# Nanobody mutations against an SPP1-family phage head-tail adaptor

The target is an SPP1-family phage head-tail adaptor from Hyphomicrobiales, or possibly one domain of it.

Target sequence: MSATALSALALRFYARPATRERIDGSWQGGRWTEGIPVREPIRAVLQSTQEKDLSQLPEGERAEIYRVIWSEAELRTSDDGSARAADIVITEQGDRYRIIQSVPRREGGFTRAIGEKVDDRGRRIGGR

Starting nanobody, numbered sequentially along the chain: QVQLVESGGGLVQAGGSLRLSCAASERISSNWIMGWFRQAPGKEREFVAAIKWSDGSTDYADSVKGRFTISRDNNKNTISLQMNSLKPEDTAVYYCAAVRVDRSRNFEDLFAHWGQGTQVTVSS

A model of the two together, with the target as the first chain:
């Protein structure tokens, strides 16, 4: 059995309360119209990105605005074809991370995602 | 490398009880977490219960809360899982797992150690 995909045991004890904010919308008359945010409690671990994660991101982006996010909850990226926005994970400290990559749940129960830090209006926060 | 050996699996009627044990081949210290996962045929492996070695705090899957109790024996490097009020849905191979947590590292780099599994079958 793979040990790395199954380190979920530690993640269960170190996952912290967080909030998943999800906004669904609809096309109305050729326009995208956002719905009301739905917020649900989740548990998540946030960690620094690794080099393999950074190689998939735009050159010149500051690594500090990204986090790896582990959660048992589903975490969706945006999808233009399905008329859905990316999920936002809000930490205990109030930091907001928009999901830009999400790998389906691995055996052992956790989704691995990459989040980019955003402000209250969803704008990317530059590396400070 | 730590080795984990499960025991206590078997066949039991619904409503019955079983006690699983898992012994570690090496000393388990305060930075370890041990626990149980299970896998039914055709399903993904799922978390059952875990115990943090340092303070004995526990976590349970919702499906087993109130029926299963995990415990540790520091002197014997052993955890146990008391399974009461068993249901046919509890039928699975149960795996003992252990991980040493180094909080200075990304959790992705941690490696869980696994036992061979023990079959639990709950007849209706």
């Amino acid at each position: 059995m793979s040990a790395t995909a199954l380190s979920a045991l530690a993640l269960r004890f170190y996952a912290r309360p967080a909030t998943r904010e999800r906004i669904d919308g609809s096309w109305q008359g050729g326009r995208w119209t956002e719905g009301i945010p739905v917020r649900e409690p989740i548990r998540a671990v946030l960690q620094s990105t690794q080099e393999k994660d950074l190689s998939q991101l735009p050159e010149g982006e500051r690594a500090e605005i990204y986090r790896v996010i582990w959660s048992e909850a589903e975490l969706r990226t945006s999808d233009d074809g399905s008329a859905r926005a990316a999920d936002i994970v809000i930490t205990e400290q109030g930091d907001r991370y928009r999901i830009i990559q999400s790998v389906p749940r691995r055996e052992g129960g956790f989704t691995r995602a990459i989040g980019e830090k955003v402000d209250d209006r969803g704008r990317r926060i530059g590396g400070r | 490398q730590v080795q984990l050996v499960e025991s206590g699996g078997g066949l039991v009627q619904a409503g019955g009880s079983l006690r699983l044990s898992c012994a570690a081949s090496e000393r388990i210290s305060s930075n370890w977490i041990m626990g149980w996962f299970r896998q039914a045929p055709g399903k993904e492996r799922e978390f059952v219960a875990a115990i943090k070695w340092s303070d004995g705090s526990t976590d349970y899957a919702d499906s087993v809360k109130g029926r299963f109790t995990i415990s540790r024996d520091n002197n014997k490097n052993t955890i146990s899982l008391q399974m009461n009020s068993l249901k046919p849905e509890d039928t699975a191979v149960y795996y003992c797992a252990a991980v040493r947590v180094d909080r200075s590292r990304n959790f992705e780099d941690l490696f869980a150690h696994w036992g061979q599994g023990t079959q639990v079958t709950v007849s209706s």

All structures and binding changes here are computational predictions, not experimental observations.

## Round 1: G35I+A50W+V101W

With G35I+A50W+V101W, the nanobody is predicted to grip the target worse than the starting baseline. Originally, binder Ala50 lies against target Phe13 and binder Val101 against target Tyr14, while Gly35 makes no lasting contact. The variant cannot be placed reliably, so crowding by the larger side chains is only a guess.

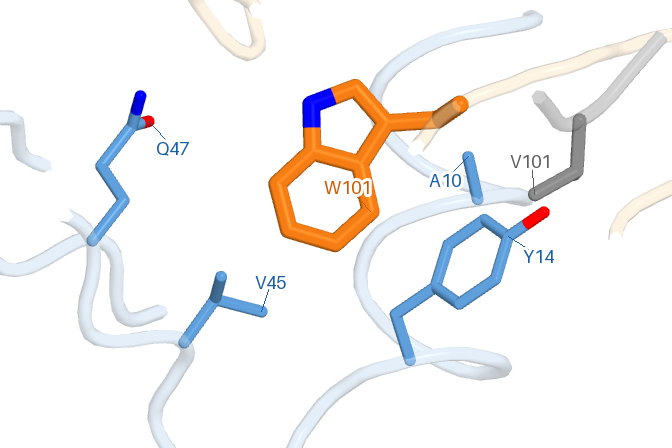
V101W, with the old side chain gray, the new one orange, and target Ala10, Tyr14, Val45 and Gln47 blue. Each close-up shows one of several predicted models, with close polar atoms joined by dashes; the discussion ignores those that don't recur across predictions.

## Round 2: D59S+F111S

The modelled D59S+F111S complex is about as tight as the baseline, which stays. In CDR2, Ser59 gives up aspartate's salt bridge to target Arg12 but still touches Arg12 and Phe13, suggesting the bridge is dispensable. Binder position 111 has no stable contact either way.

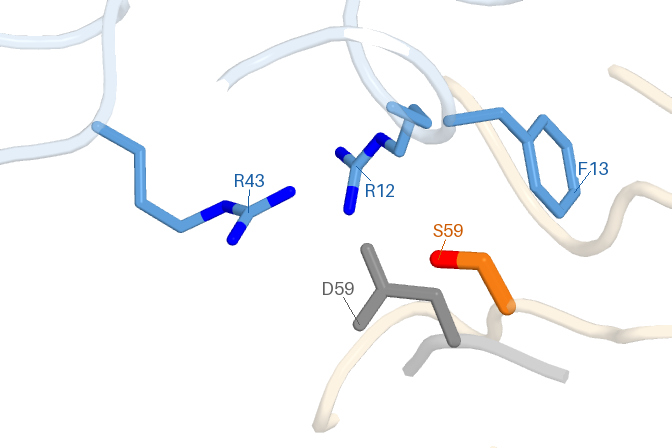
D59S beside target Arg12, Phe13 and Arg43.

## Round 3: R103K+R105N

Predicted affinity for R103K+R105N stays about the same, and neither mutation is kept. In CDR3, Lys103 loses arginine's contact with target Tyr14, while Asn105 gains a backbone hydrogen bond to target Gln47. The changes may cancel, or both may be minor.

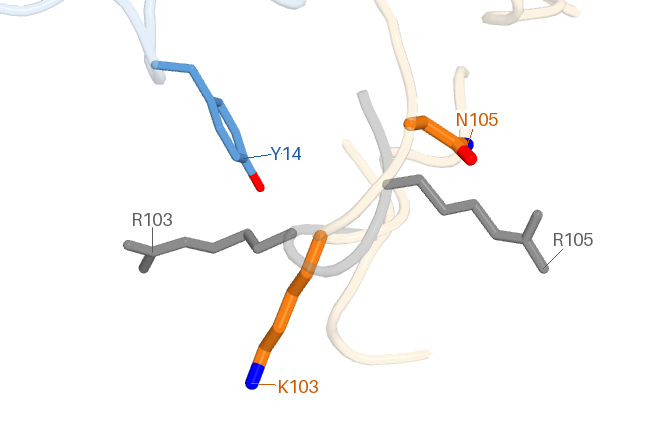
R103K+R105N with target Tyr14.

## Round 4: S29D+N106D

In the S29D+N106D variant, predicted recognition of the target is better, making it the baseline. Binder Asn106 only grazes target Gln47 and Gln50, whereas Asp106 rests on Gln50 and forms salt bridges with target Lys52 and Arg112. These plausibly outweigh repulsion from nearby target Asp53. Binder Arg103 also gains a backbone hydrogen bond to target Gln47. Asp29 in CDR1 makes no lasting contact, though its contribution cannot be separated.

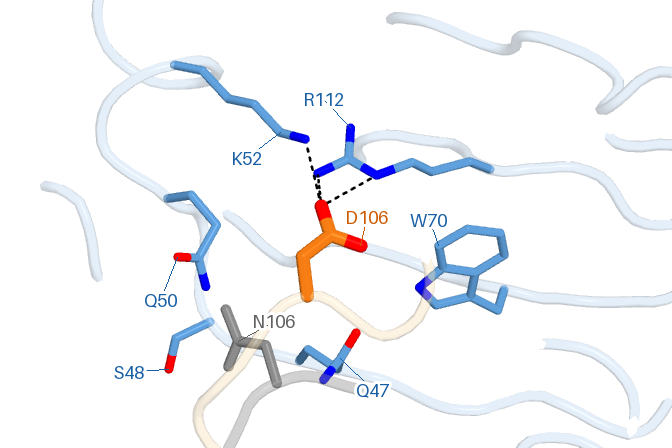
N106D among target Gln47, Gln50, Lys52 and Arg112.

## Round 5: I33P+V99N

I33P+V99N brings a large predicted loss in complex formation. In the baseline, Ile33 of CDR1 covers target Leu9, Phe13 and Tyr14, and Val99 of CDR3 also meets Leu9. No reliable arrangement emerges for the variant. Proline may distort the backbone, and polar asparagine may suit this hydrophobic patch poorly.

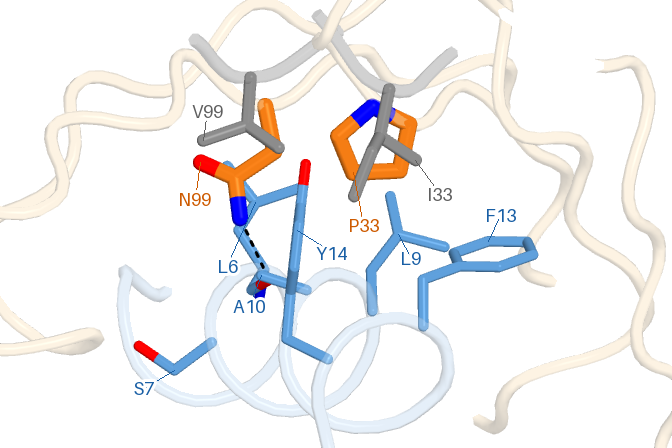
I33P+V99N with target Leu6, Leu9, Phe13 and Tyr14.

## Round 6: R105G+D109F

With R105G+D109F, the expected grip is worse. Binder Gly105 keeps the backbone hydrogen bond to target Gln47, and Phe109 finds no stable partner where aspartate skimmed target Lys52. Binder Arg103 loses target Tyr14 and Gln47, and binder Asp106 loses its bridge to target Arg112. A loosened CDR3 could explain these indirect losses.

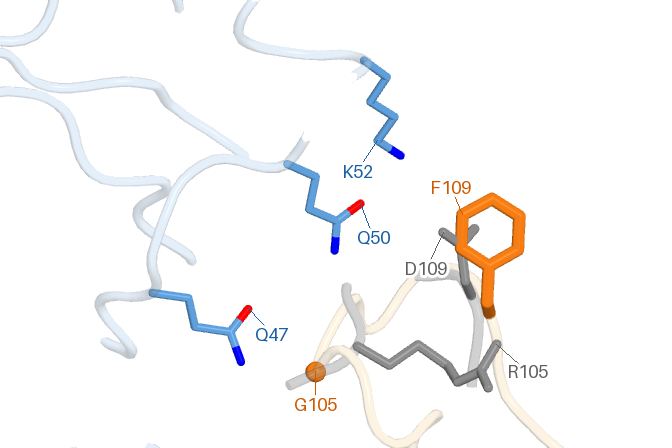
R105G+D109F near target Gln47, Gln50 and Lys52.

## Round 7: K52D+D106N+E108D

The K52D+D106N+E108D complex is computed to be less tight than the baseline. Binder Asp52 still touches target Phe13. Binder Asp108 bridges to target Lys52 and Arg112 but lacks glutamate's contacts with target Arg105 and Trp70. Restoring binder Asn106 removes the salt bridges gained in round 4, a plausible cause that is not tested alone.

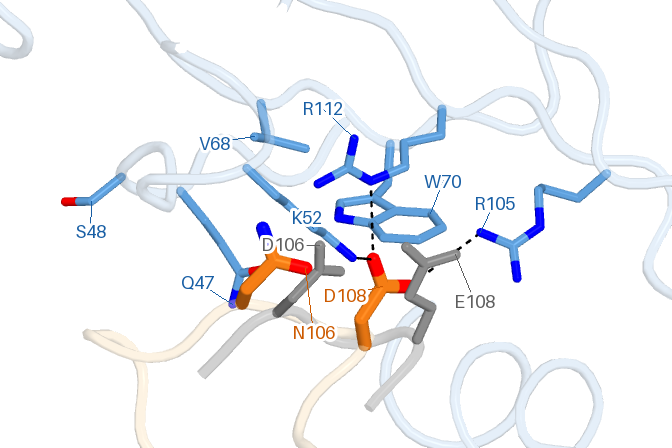
D106N+E108D with target Lys52, Trp70, Arg105 and Arg112.

## Round 8: K52L+D59E

Predicted affinity for K52L+D59E goes up, and both mutations join the baseline. In CDR2, Leu52 reaches target Phe13 and Tyr14, where lysine met only Phe13. Binder Glu59 retains the Phe13 contact and the salt bridge to target Arg12, and now also lies along that arginine. Better coverage of this helix may outweigh losses elsewhere, including the contact between binder Val99 and target Leu9.

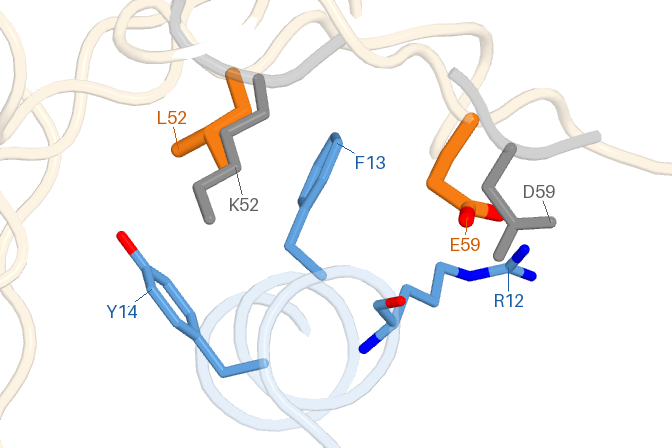
K52L+D59E beside target Arg12, Phe13 and Tyr14.

## Round 9: F107L+A112L

In the F107L+A112L variant, modelled recognition is far poorer. Binder Phe107 nestles among target Ser7, Ala10, Tyr14, Val45, Gln47 and Trp70. Leucine loses Ser7, Tyr14 and the backbone hydrogen bonds, perhaps because it underfills the site. Enlarging binder Ala112 moves its contact from target Leu6 to Ala5, and framework Phe37 and Arg45 let go of target Met1.

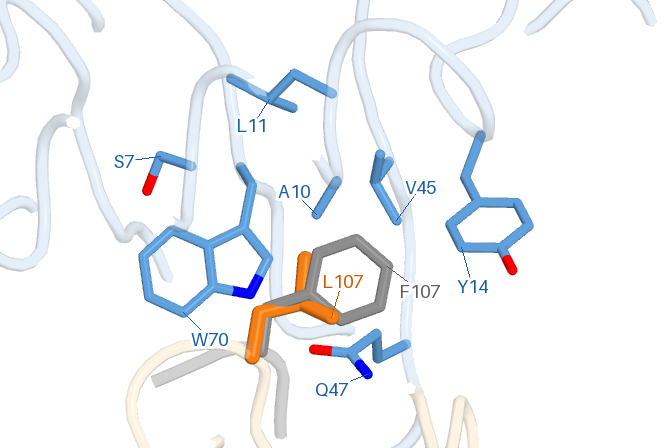
F107L among target Ser7, Ala10, Tyr14, Val45 and Trp70.

## Round 10: R103T+F107E

The computed consequence of R103T+F107E is a large loss of binding. In the baseline, both binder residues touch target Tyr14 and make backbone hydrogen bonds to target Gln47. The variant's placement is uncertain, but putting a carboxylate in phenylalanine's largely nonpolar site is probably costly.

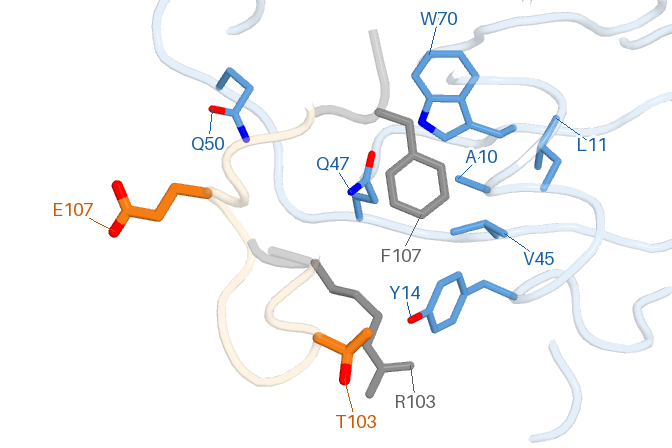
R103T+F107E laid onto the baseline pose, with target Tyr14, Val45, Gln47 and Trp70.

## Round 11: S104Q+R105V+E108D

With S104Q+R105V+E108D, the nanobody is predicted to grip better and becomes the baseline. Binder Gln104 loses serine's backbone hydrogen bond to target Gln50, while Val105 keeps the one to target Gln47. Binder Asp108, like glutamate, engages target Lys52, Arg105, Arg112 and Trp70.

These contacts do not explain the gain. The loop may settle more favorably, since binder Val101 and Arg103 both gain hydrogen bonds with target Tyr14, although Arg103 also nears the like-charged target Arg16.

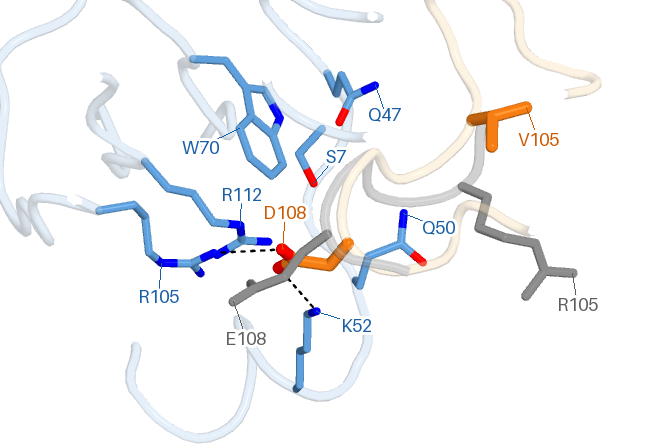
R105V+E108D with target Gln47, Lys52, Trp70, Arg105 and Arg112.

## Round 12: D102L+R103F+F107L

The modelled D102L+R103F+F107L complex is less tight than the baseline. Binder position 102 remains peripheral. Binder Phe103 keeps the backbone bond to target Gln47 but loses Tyr14 and Arg16, and binder Leu107 no longer reaches target Leu11, Tyr14 or Val45. Binder Val101 also loses its hydrogen bond to Tyr14, so retreat from that tyrosine is a likely cause.

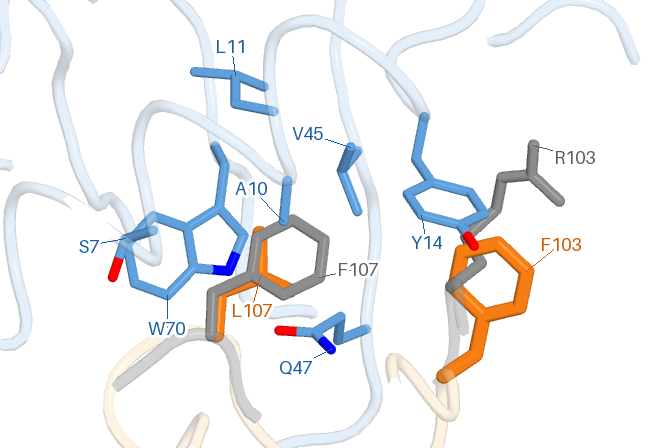
R103F+F107L near target Leu11, Tyr14, Val45 and Gln47.

## Round 13: D108K+A112R

Predicted affinity for D108K+A112R falls sharply, and no dependable structure of the complex results. Lysine at binder position 108 would presumably repel aspartate's partners, target Lys52, Arg105 and Arg112. A112R also puts a long, charged side chain where alanine meets target Leu6.

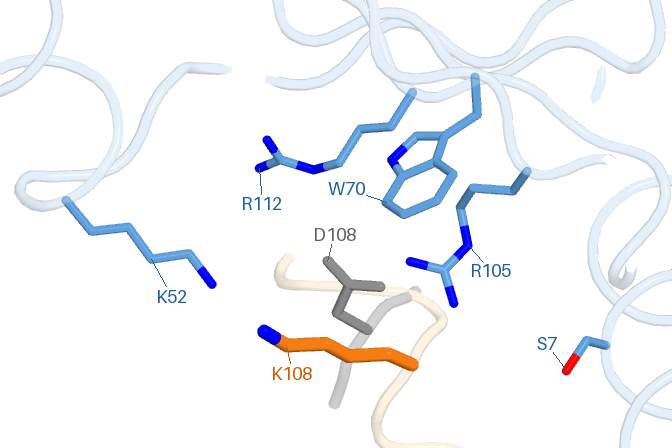
D108K among target Lys52, Trp70, Arg105 and Arg112.

## Round 14: L52F+F107I+D108Y

In the L52F+F107I+D108Y variant, expected recognition is far poorer, and its contacts cannot be assigned with confidence. Tyrosine lacks the charge that pairs binder Asp108 with the target's basic cluster, and branched isoleucine may fit the Phe107 site badly. The effect of enlarging binder Leu52 beside target Phe13 and Tyr14 is unresolved.

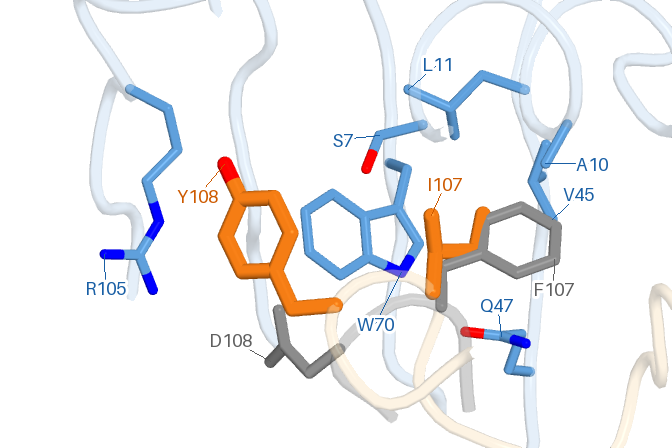
F107I+D108Y with target Ala10, Val45, Trp70 and Arg105.

## Round 15: L52F+F107Y+A112P

For L52F+F107Y+A112P, the predicted effect on complex formation is a large loss. Binder Tyr107 retains target Ala10 and Trp70 but loses Leu11, Tyr14 and Val45, suggesting the hydroxyl is hard to accommodate. Binder Phe52 trades target Tyr14 for Leu9. Binder Pro112 still touches target Leu6, though it may strain the loop.

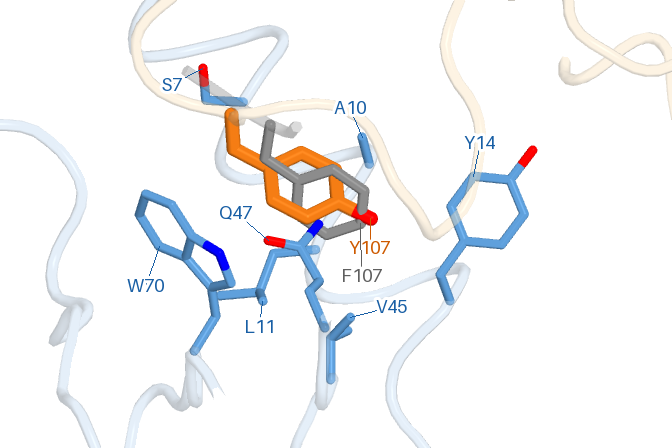
F107Y among target Ala10, Leu11, Tyr14, Val45 and Trp70.

## Round 16: I51F+V99S

With I51F+V99S, the computed grip is worse. Before and after, binder positions 51 and 99 only brush target Phe13 and Leu6 respectively, so their own contacts explain little. The effect may be indirect: binder Glu59 stops packing against target Arg12, and binder Val101 loses its hydrogen bond to target Tyr14.

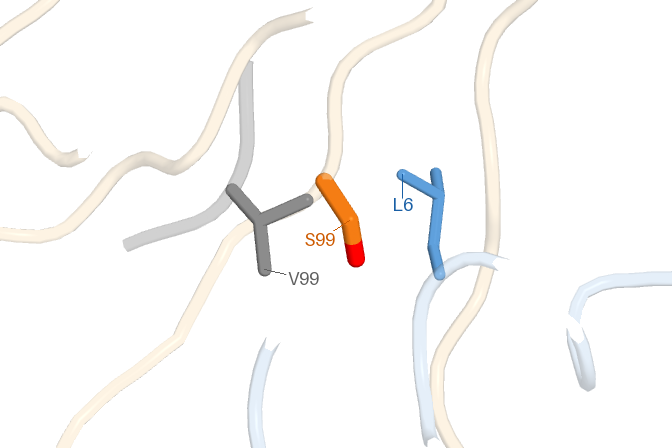
V99S beside target Leu6.

## Round 17: S57L+V99P

The S57L+V99P complex is predicted to be far less tight than the baseline. In CDR2, Leu57 makes fuller contact with target Phe13 than serine does, while binder Pro99 loses valine's light touch on target Leu6. The nanobody shifts, and its Phe47 and Ala50 leave target Leu9. Either the added bulk or a proline-distorted CDR3 could be responsible.

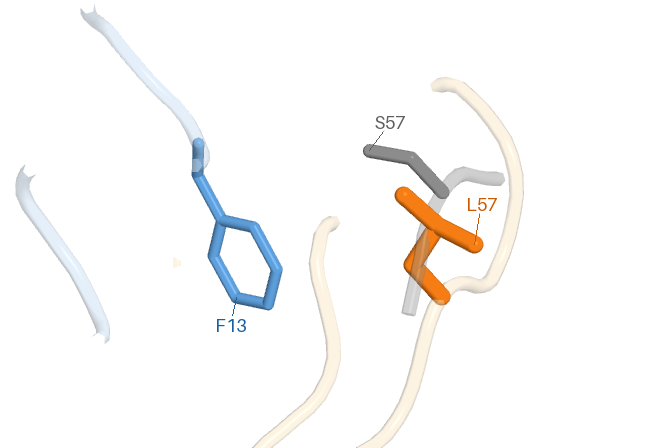
S57L beside target Phe13.

## Round 18: D106Q+D108L

Predicted affinity for D106Q+D108L drops steeply. In the baseline, binder Asp106 pairs with target Lys52, and binder Asp108 with target Lys52, Arg105 and Arg112. The variant has no trustworthy placement, but removing both negative charges is the likely explanation.

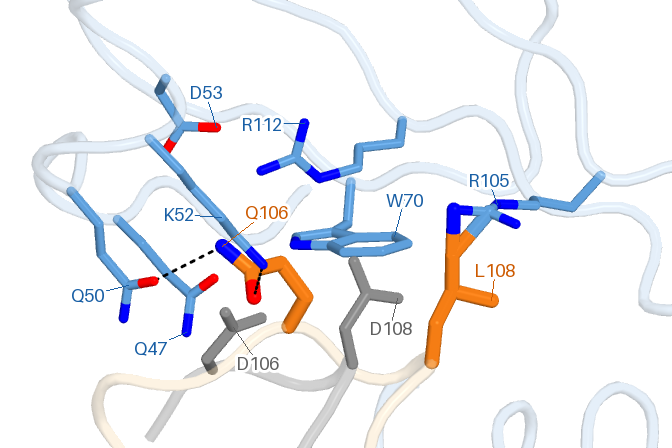
D106Q+D108L with target Gln50, Lys52, Trp70, Arg105 and Arg112.

## S29D+K52L+D59E+S104Q+R105V+N106D+E108D

The best design is the round 11 baseline, which also carries the mutations from rounds 4 and 8. It is predicted to bind far better than the starting nanobody, with moderate confidence in the modelled interface.

Final sequence: QVQLVESGGGLVQAGGSLRLSCAASERIDSNWIMGWFRQAPGKEREFVAAILWSDGSTEYADSVKGRFTISRDNNKNTISLQMNSLKPEDTAVYYCAAVRVDRQVDFDDLFAHWGQGTQVTVSS

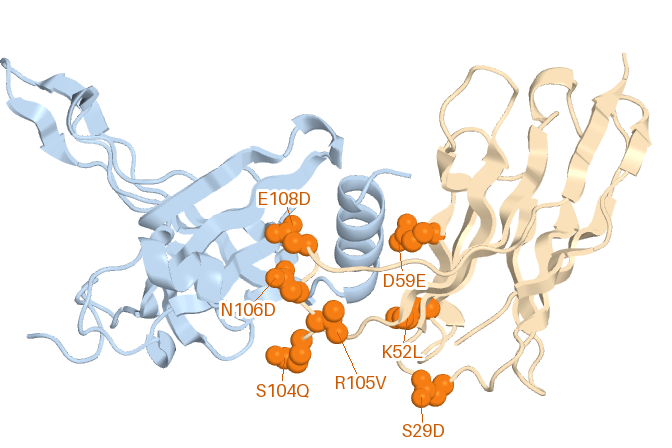
The final complex, with the target pale blue, the nanobody pale orange and side chains that differ from the start as orange spheres.

## What the target wants from a binder

Because mutations come in groups, preferences at single positions are inferences. The predictions favor phenylalanine at binder position 107, against target Ala10, Leu11, Tyr14, Val45 and Trp70. On either side they favor acids, Asp106 and either Asp108 or Glu108, facing the cluster of target Lys52, Arg105 and Arg112.

Along target Leu9, Phe13 and Tyr14, they favor nonpolar binder residues: Ile33, Phe47, Ala50 and Leu52. Binder Glu59 lies against target Arg12, though a salt bridge there appears optional. Binder Val101, Arg103 and Val105 hold target Tyr14 and Gln47 largely through backbone hydrogen bonds, so loop shape probably matters. Small binder Ala112 suits target Leu6.

The predictions argue against replacing binder Phe107, even with tyrosine, removing or reversing the charges at 106 and 108, putting proline at 33, 99 or 112, making 99 polar, or adding bulk at 50, 101 or 112.